# Side-chain requirements at an antibody interface with Chlorobium NLP/P60

A site that mixes aromatic and aliphatic side chains with amides, charges and exposed backbone poses a double problem: a binder has to cover the nonpolar surface while offering partners to the polar groups it shields from water. Here an antibody Fv was designed against such a site on an NLP/P60 protein from Chlorobium.

Target sequence: MQKFFVHVTQYFGTRYRSGGQTPAGFDCSGFVRFMFSKVFNMELPRSSREMAAIGNKIAKNELQPGDLVFFQTSGSRINHVGIFIGNDTFVHSSLTKGITEDQLKQNYYEKRFAGAVRLFDAYSGIKQKSAEIDSEPS

Starting Fv: VH: QVQLVESGPGLVQPSQSLSITCTVSGFSLTDYVIHWVRQSPGKGLEWLGVIYLGVFAYYNAAFISRLSITKDNSKSQVFFKMNSLQPNDTAVYYCDRRRGGGGGDDYWGQGTLVTVSA VL: DVLMTQSPLSLPVSLGDQASISCRSSQTSPDDYGRNLFEWYLQKPGQSPKLLIYKASDRVYGVPDRFSGSGSGTDFTLKISRVEAEDLGVYYCFQLVGSTYTFGGGTKLEIK

Predicted structure:
């Protein structure tokens, strides 16, 4: 997670592009796939629905940084995904703002929340280089 | 016109805290992250940390125990606070707007010299 | 920890000379990703640093084409084909590697 927190700052403001998977423009799952490939060396499925079907399901009150959060923005199908970074906040490729952060308690996202998964175990998968990460209870 | 201006105390006594305000204009802090960098004669340029579009901040591990970066987006201000200063913390301190996803444009403040007396 | 080593530390030149500045990272990233996170800055006397080159080779708007960046992996180079007086100052490489932004130690470009 340390690498993710600093690397994501390179991409804030990158515009949304349908089908996009690179810094030239990202769609929602393209951004998540790109970050996991570059930061975690993990290959994810292309779509938000496929991503929601893998890993361990996580209750909203058990979210940890690195968990994927999913939304239904039209109808009953998962069609949007972001990466939780803690403090009720997730990062994602927004149609209107590009790569940005938003809060889960924000009315729009609260109403549309459709689940979360953990693909990566925060305890066993995180490098123990940072003293802050080693000293935190959890 | 994009502008960043650091405002700091100039002189700080050993073991005291440093507070610097970065005031920005020509853009919104809700659209850009702000980085902090310092420059000293002995150590050159050092990256200190970054504050996100909201209130989340990430710090260089060497400074995390004594550094806090906060902001007030509505006032267009970023606040830098570092505790327990020593003479080797004497440096010019900068705030810097790096463009994230689209280009190579960046903007630095002029910097503020902070001297920690011996 | 990442270390960015620049050479030379001081580069005296005559105006019109070609100049070459090297930067080596102690830690590698995948080639394309590492290049995308690599930058060159110039700091003129009494001024803040200014970005010249991003993504290892892309010039910022307004930077003359006599400046060229190259490299990948751990080794990066900045070349100036014909040094002008406005090019004098200290050059810094910069990269995001691992969890940290790291600057090189600087190369002072100065007149003989």
């Amino acid at each position: 997670m340390q690498k993710f927190f600093v690397h994501v700052t390179q991409y804030f403001g990158t515009r949304y592009r349908s089908g996009g998977q690179t810094p030239a423009g990202f769609d929602c799952s393209g951004f998540v796939r790109f970050m996991f490939s570059k930061v975690f060396n993990m290959e994810l499925p292309r779509s938000s629905r496929e991503m929601a079907a893998i890993g361990n399901k996580i209750a909203k009150n058990e979210l940890q940084p690195g968990d994927l959060v999913f939304f239904q923005t039209s109808g009953s199908r998962i069609n949007h995904v972001g990466i939780f970074i803690g403090n009720d906040t997730f990062v994602h490729s927004s149609l209107t703002k590009g790569i940005t952060e938003d809060q889960l308690k924000q009315n729009y996202y609260e109403k549309r929340f459709a689940g979360a998964v953990r693909l990566f175990d925060a305890y066993s998968g995180i490098k123990q280089k940072s003293a802050e990460i080693d000293s935190e209870p959890s | 016109q994009v502008q960043l201006v650091e405002s700091g105390p100039g002189l700080v006594q050993p073991s005291q805290s440093l507070s610097i305000t970065c005031t920005v204009s020509g853009f919104s802090l809700t659209d850009y992250v702000i980085h902090w960098v310092r420059q000293s004669p002995g150590k050159g340029l050092e990256w200190l940390g970054v504050i996100y579009l909201g209130v989340f901040a990430y710090y260089n591990a060497a400074f995390i125990s004594r550094l806090s970066i906060t902001k007030d987006n509505s006032k267009s201000q970023v606040f830098f606070k570092m505790n327990s200063l020593q003479p080797n913390d004497t440096a010019v301190y900068y705030c810097d707007r790096r463009r994230g996803g689209g280009g190579g444009d960046d903007y630095w403040g002029q910097g503020t010299l902070v001297t920690v007396s011996a | 920890d990442v270390l960015m080593t620049q050479s030379p530390l001081s580069l005296p030149v005559s105006l019109g000379d070609q100049a070459s500045i090297s930067c080596r990272s102690s830690q590698t990233s995948p080639d394309d990703y590492g290049r995308n996170l690599f930058e060159w800055y110039l700091q003129k006397p009494g001024q803040s640093p200014k970005l010249l080159i991003y993504k290892a080779s892309d010039r910022v708007y307004g930077v003359p084409d006599r400046f060229s960046g190259s490299g990948s992996g751990t080794d990066f180079t900045l070349k100036i084909s014909r040094v002008e007086a406005e090019d004098l100052g200290v050059y810094y490489c910069f990269q995001l590697v691992g969890s940290t932004y790291t600057f090189g130690g600087g190369t002072k470009l100065e007149i003989k």

All structures and changes in binding were computed predictions, and none was measured at the bench. Numbering is sequential along each chain, and residues without a heavy-chain or light-chain label belong to the target. Each variant was built on the current lead, initially the starting Fv, and compared with it.

## The CDR3 loops and CDR-H2

With heavy-chain Gly100Leu and Gly101Arg plus light-chain Tyr101Asp, the binder was expected to bind far less tightly. Heavy-chain Gly101 had made backbone hydrogen bonds with Gln10 and Phe12, which its neighbour only grazed, while light-chain Tyr101 had covered Val6 and bonded to Thr9 and Gln10. No reliable pose emerged. Crowding of the glycine loop and loss of the tyrosine were both plausible causes.

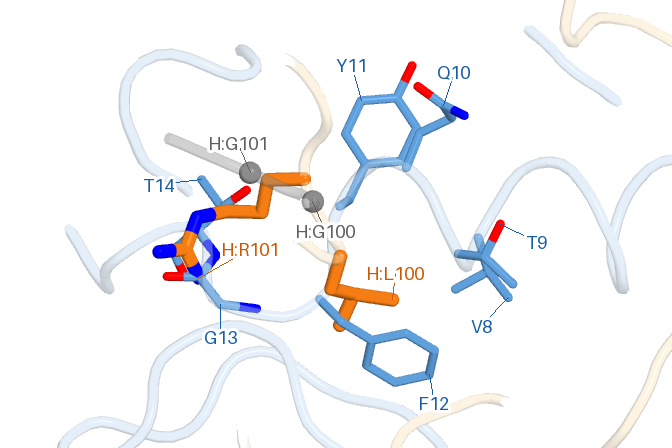
Heavy-chain Gly100Leu and Gly101Arg are laid onto the earlier pose near Gln10 and Phe12, with old side chains gray, new ones orange and target residues blue. In every panel, a dashed line is a polar contact in that particular model; some don't hold up in repeat predictions, and the text doesn't count them.

The heavy-chain Tyr52Thr variant's predicted grip was tighter than before, and it became the current lead. The tyrosine had lain against Phe5, Val8, Thr9, Phe12, Ile85 and Glu101. Threonine kept the Phe12 contact and hydrogen-bonded to Glu101, and a shift in pose brought heavy-chain Phe56 onto Gly86, Asn87 and Thr89. A short hydroxyl partner for the carboxylate, together with the reseating, apparently outweighed the lost packing.

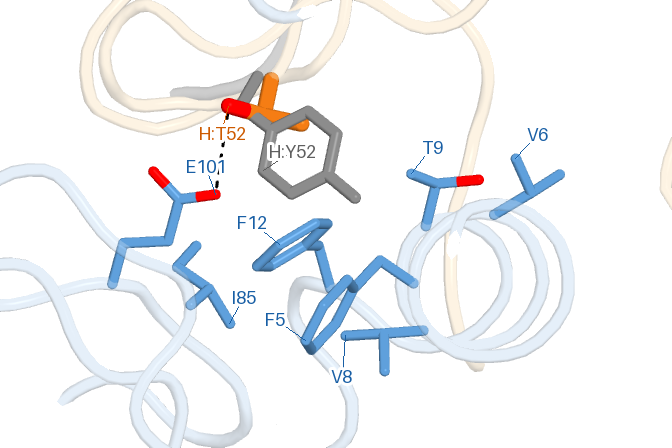
Heavy-chain Tyr52Thr is shown with Phe5, Phe12, Ile85 and Glu101.

It seemed that light-chain Gly98Ser left modelled affinity lower. The glycine backbone had hydrogen-bonded to His7, whereas serine made no lasting contact, although light-chain Ser99 picked up bonds to His7 and Lys3. Glycine may have allowed a backbone shape that serine disfavored.

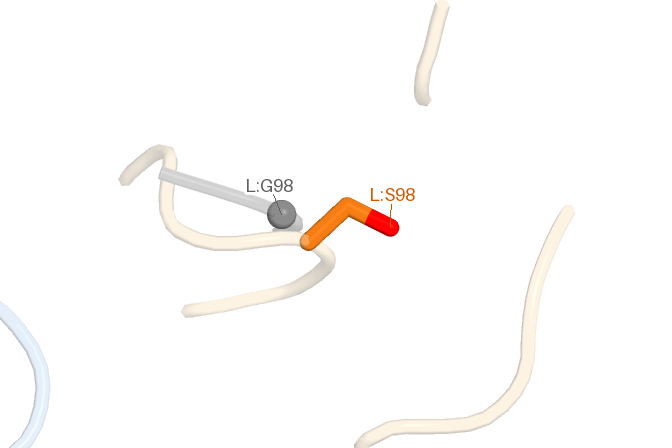
Light-chain Gly98Ser is shown with no target residue near enough to draw.

## CDR-H2 and CDR-L1 around the first target helix

Should the binder carry heavy-chain Tyr58Asn with light-chain Asp31Tyr and Asp32Asn, its affinity was predicted to fall steeply. Heavy-chain Tyr58 had covered Gln2, Phe5, Val6 and Thr9, while the aspartates had made little or no contact. Losing that ring was a likely cause, but the variant gave no dependable pose and the swaps were not separated.

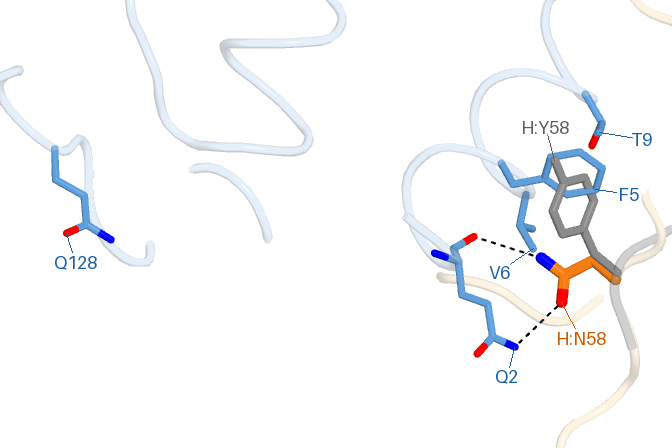
Heavy-chain Tyr58Asn is shown beside Gln2, Phe5, Val6 and Thr9.

The heavy-chain Ala57Pro variant's computed binding paralleled that of the current lead, which was kept. Neither residue held a target contact, and the loop apparently tolerated proline's restricted backbone.

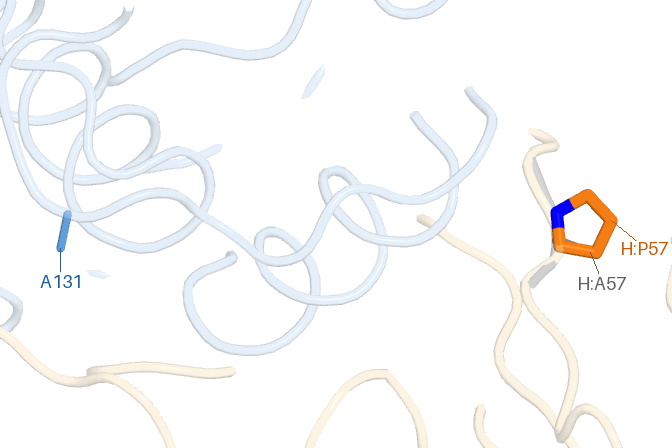
Heavy-chain Ala57Pro is shown with Ala131.

With light-chain Asp31Glu, the binder was expected to bind about as tightly, and the swap was not retained. Aspartate had brushed Tyr11 and Phe34, and the longer acid found no stable partner. The pose moved, bringing light-chain Tyr33 onto His7 but taking light-chain Leu37 off Tyr11, perhaps an even trade.

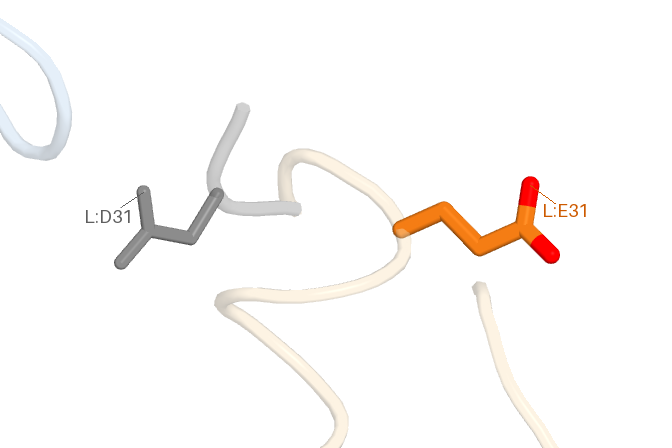
Light-chain Asp31Glu is shown with the old binder laid onto the new pose and no target residue within drawing range.

The light-chain Leu37Ile variant's modelled grip was looser than before. Leucine had touched Gln10 and Tyr11, but isoleucine, which branches nearer the backbone, reached only Gln10. As the pose shifted, heavy-chain Thr52 left Phe12, and new CDR-H3 backbone bonds to Phe12 and Gly13 evidently did not compensate.

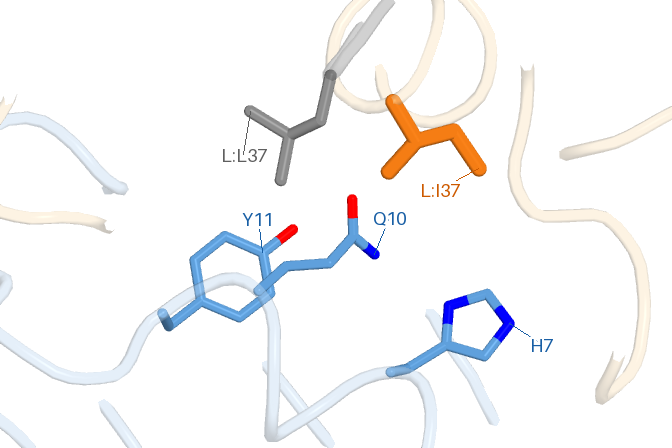
Light-chain Leu37Ile is shown with His7, Gln10 and Tyr11.

Heavy-chain Val50Leu appeared to leave predicted affinity lower. Valine had scarcely reached Thr9, whereas leucine rested against it. The added contact did not explain the decline, though the extra bulk may have fitted poorly.

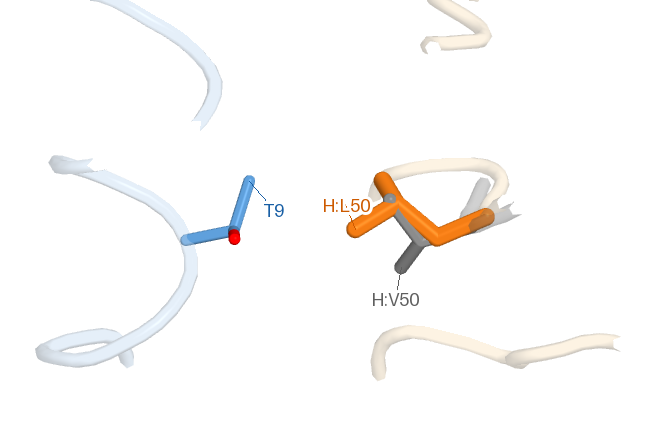
Heavy-chain Val50Leu is shown next to Thr9.

## The flanks near Pro23 and Asn87

For a binder carrying light-chain Asn36Glu, affinity was predicted to rise, and this variant became the current lead. Asparagine had lacked a consistent partner, while the longer glutamate reached Pro23. In the adjusted pose, light-chain Tyr33 lay against His7 and Lys38, and heavy-chain Gly101 bonded to the Phe12 backbone, although some packing on Thr9, Tyr11 and Phe12 was lost. The added reach probably helped, as may negative charge in the vicinity of Lys38.

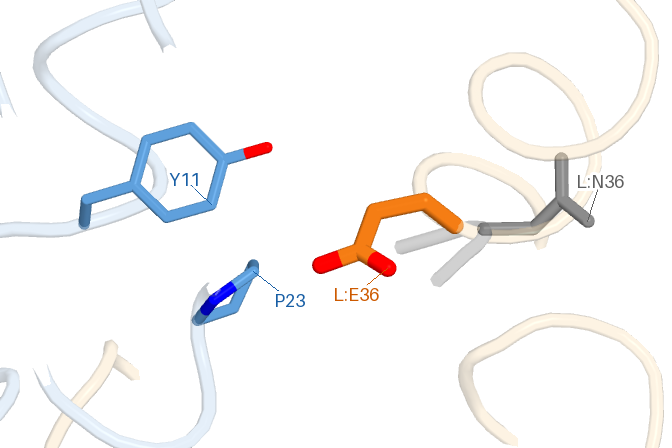
Light-chain Asn36Glu is shown with Tyr11 and Pro23.

The variant combining heavy-chain Val55Ile and Phe56Asn with light-chain Asp58Asn roughly matched the current lead in computed binding and was set aside. Isoleucine firmed up a marginal contact with Asn87. Heavy-chain Asn56 stayed against Ile85 and replaced the ring's other packing with hydrogen bonds to Asn87 and the Gly86 backbone, seemingly a balanced exchange. Light-chain position 58 remained off the target.

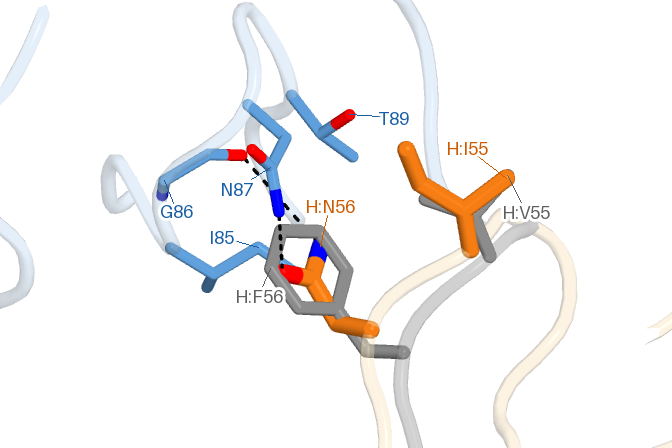
Heavy-chain Val55Ile and Phe56Asn are shown with Ile85, Gly86, Asn87 and Thr89.

With heavy-chain Asp105Glu and light-chain Asp31Glu and Tyr33Phe, the binder was expected to bind less tightly. Phenylalanine added contacts with Phe34 and Val39 but could not make the tyrosine's hydrogen bond to His7. The two glutamates made little or no contact, so the missing hydroxyl was a reasonable suspect, though never tested alone.

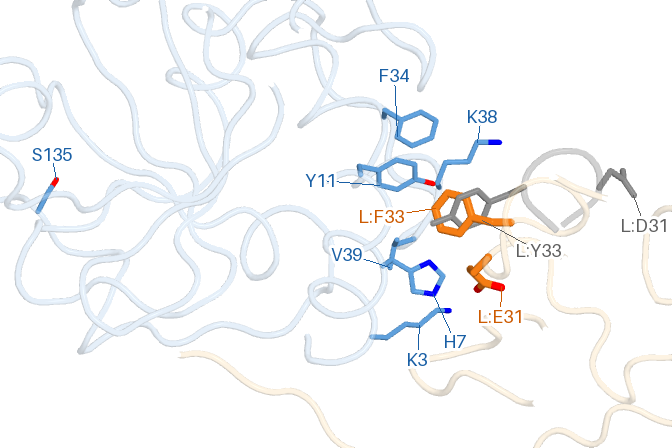
Light-chain Tyr33Phe and Asp31Glu are shown with Lys3, His7, Phe34, Lys38 and Val39.

## CDR-H2 and the Ile85 to Thr89 segment

With heavy-chain Phe56Tyr and Gly101Glu plus light-chain Gly98Ser, the predicted grip was far looser than before. No trustworthy pose was obtained. Both glycines had made backbone hydrogen bonds, to Phe12 and His7 respectively, and the serine swap had already been unfavorable alone. Disturbance of those loops was a plausible reason, without excluding a cost from the tyrosine.

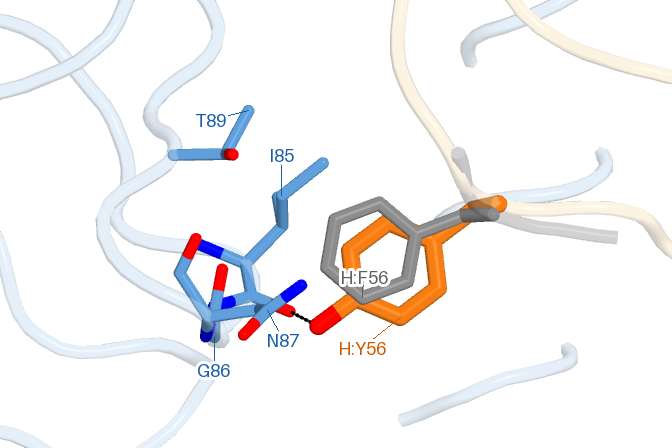
Heavy-chain Phe56Tyr is shown with Ile85, Gly86, Asn87 and Thr89.

It seemed that heavy-chain Phe56Tyr, Tyr58Met and Tyr59Ser left modelled affinity much lower. The new tyrosine bonded to the Gly86 and Asn87 backbone but lost Thr89. Methionine still touched Gln2, Phe5 and Val6, while serine lost its predecessor's backbone bond to Gln2. These modest changes did not readily explain so large a drop, although flexible methionine may have been a poor substitute for a flat ring.

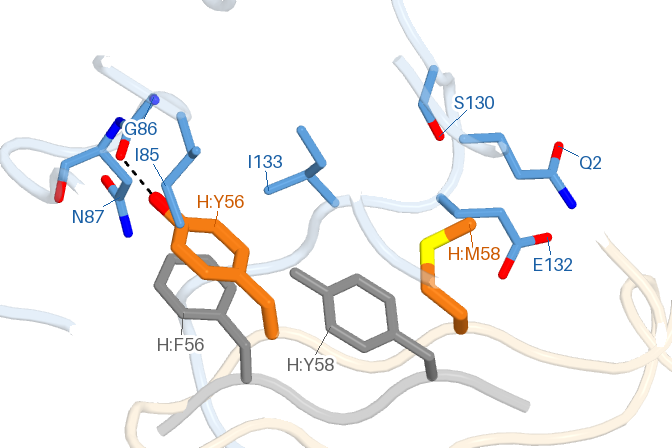
Heavy-chain Phe56Tyr and Tyr58Met are shown with Gln2, Ile85, Gly86 and Asn87.

Should the binder carry heavy-chain Phe56Asn alone, its affinity was predicted to hold about steady, so the current lead stood. The amide again bonded to Gly86 and Asn87. Elsewhere, light-chain Glu36 gained a salt bridge with Lys38, while light-chain contacts with His7 and Thr9 were lost. Hydrogen bonding thus appeared to serve this position about as well as aromatic packing.

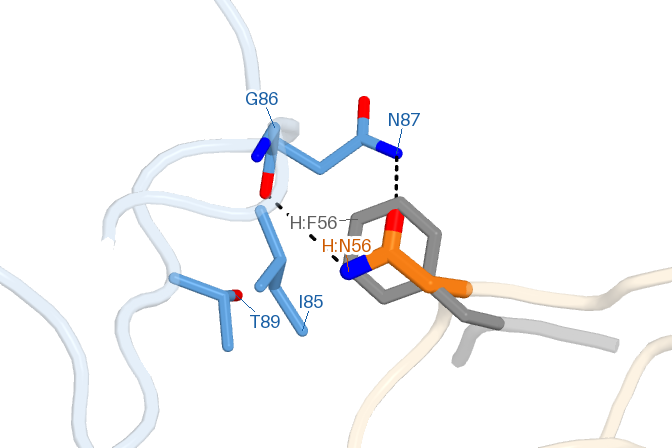
Heavy-chain Phe56Asn is shown with Ile85, Gly86, Asn87 and Thr89.

The variant joining heavy-chain Val55Ile and Phe56Asn to light-chain Ser29Leu outperformed the current lead in predicted binding and replaced it. The heavy-chain pair engaged Ile85, Gly86 and Asn87 as in its earlier appearance. In addition, heavy-chain Trp47 settled on Val6 and heavy-chain Arg98 bonded to Gln10. Because the pair had given no gain alongside light-chain Asp58Asn, the leucine may have contributed, but presumably indirectly, since neither it nor the serine held a target contact.

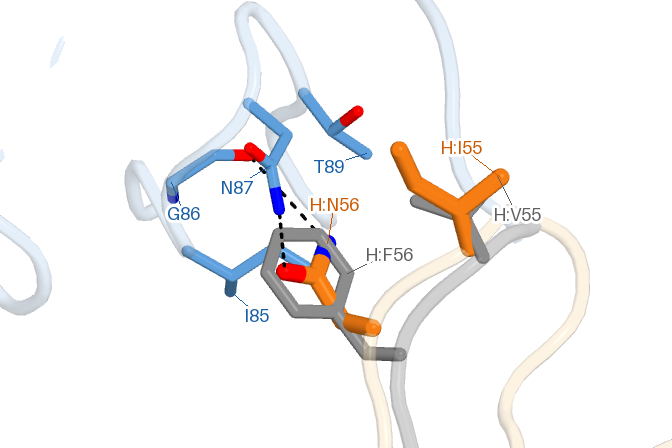
Heavy-chain Val55Ile and Phe56Asn are shown beside Ile85, Gly86, Asn87 and Thr89.

With heavy-chain Ile55Val, Asn56Asp and Gly102Ser, the binder was expected to bind less tightly. Aspartate kept the Asn87 bond but lost Ile85 and the Gly86 backbone bond, consistent with a carboxylate being unable to donate a hydrogen bond as an amide does. Valine still touched Asn87, serine only skimmed Phe12 to Thr14 as glycine had, and heavy-chain Trp47 left Val6. No single swap could be assigned the loss.

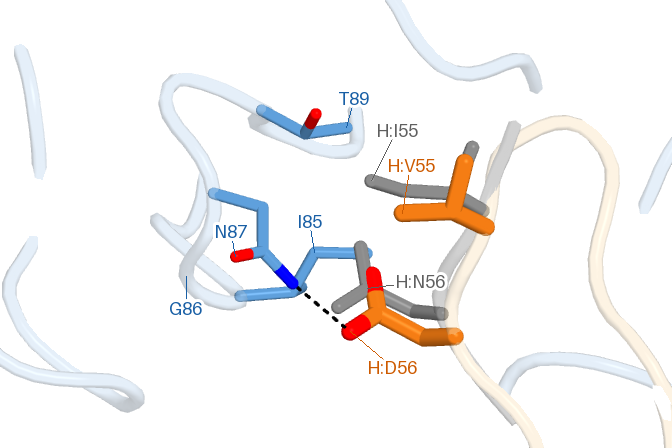
Heavy-chain Asn56Asp and Ile55Val are shown with Ile85, Gly86, Asn87 and Thr89.

## The assembled interface

The best design carried heavy-chain Tyr52Thr, Val55Ile and Phe56Asn with light-chain Ser29Leu and Asn36Glu. Its interface was modelled with confidence, and its predicted binding was far stronger than that of the starting Fv.

Final Fv: VH: QVQLVESGPGLVQPSQSLSITCTVSGFSLTDYVIHWVRQSPGKGLEWLGVITLGINAYYNAAFISRLSITKDNSKSQVFFKMNSLQPNDTAVYYCDRRRGGGGGDDYWGQGTLVTVSA VL: DVLMTQSPLSLPVSLGDQASISCRSSQTLPDDYGRELFEWYLQKPGQSPKLLIYKASDRVYGVPDRFSGSGSGTDFTLKISRVEAEDLGVYYCFQLVGSTYTFGGGTKLEIK

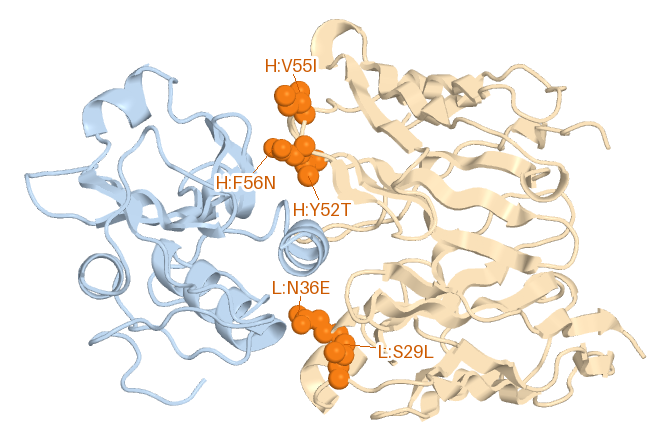
The whole final complex is shown with the target pale blue, the binder pale orange and side chains that differ from the start as orange spheres.

Along the target's first helix, the predictions favored keeping tyrosines at heavy-chain 58 and light-chain 33 and 101, with light-chain Leu37 and the unvaried light-chain Leu96 supplying aliphatic packing. Around that core, they favored a small hydroxyl side chain at heavy-chain 52 for Glu101 and a long acidic one at light-chain 36, which finally bonded to Tyr11 and lay against Pro23. Heavy-chain 56 accepted either phenylalanine or a neutral amide, the latter accompanied in the best design by heavy-chain Ile55 against Asn87.

The predictions disfavored extra bulk at heavy-chain 50, isoleucine at light-chain 37 and serine in place of light-chain Gly98. On the weaker evidence of combined swaps, they also argued against replacing heavy-chain Gly101, removing the light-chain Tyr33 hydroxyl, or placing aspartate or tyrosine at heavy-chain 56.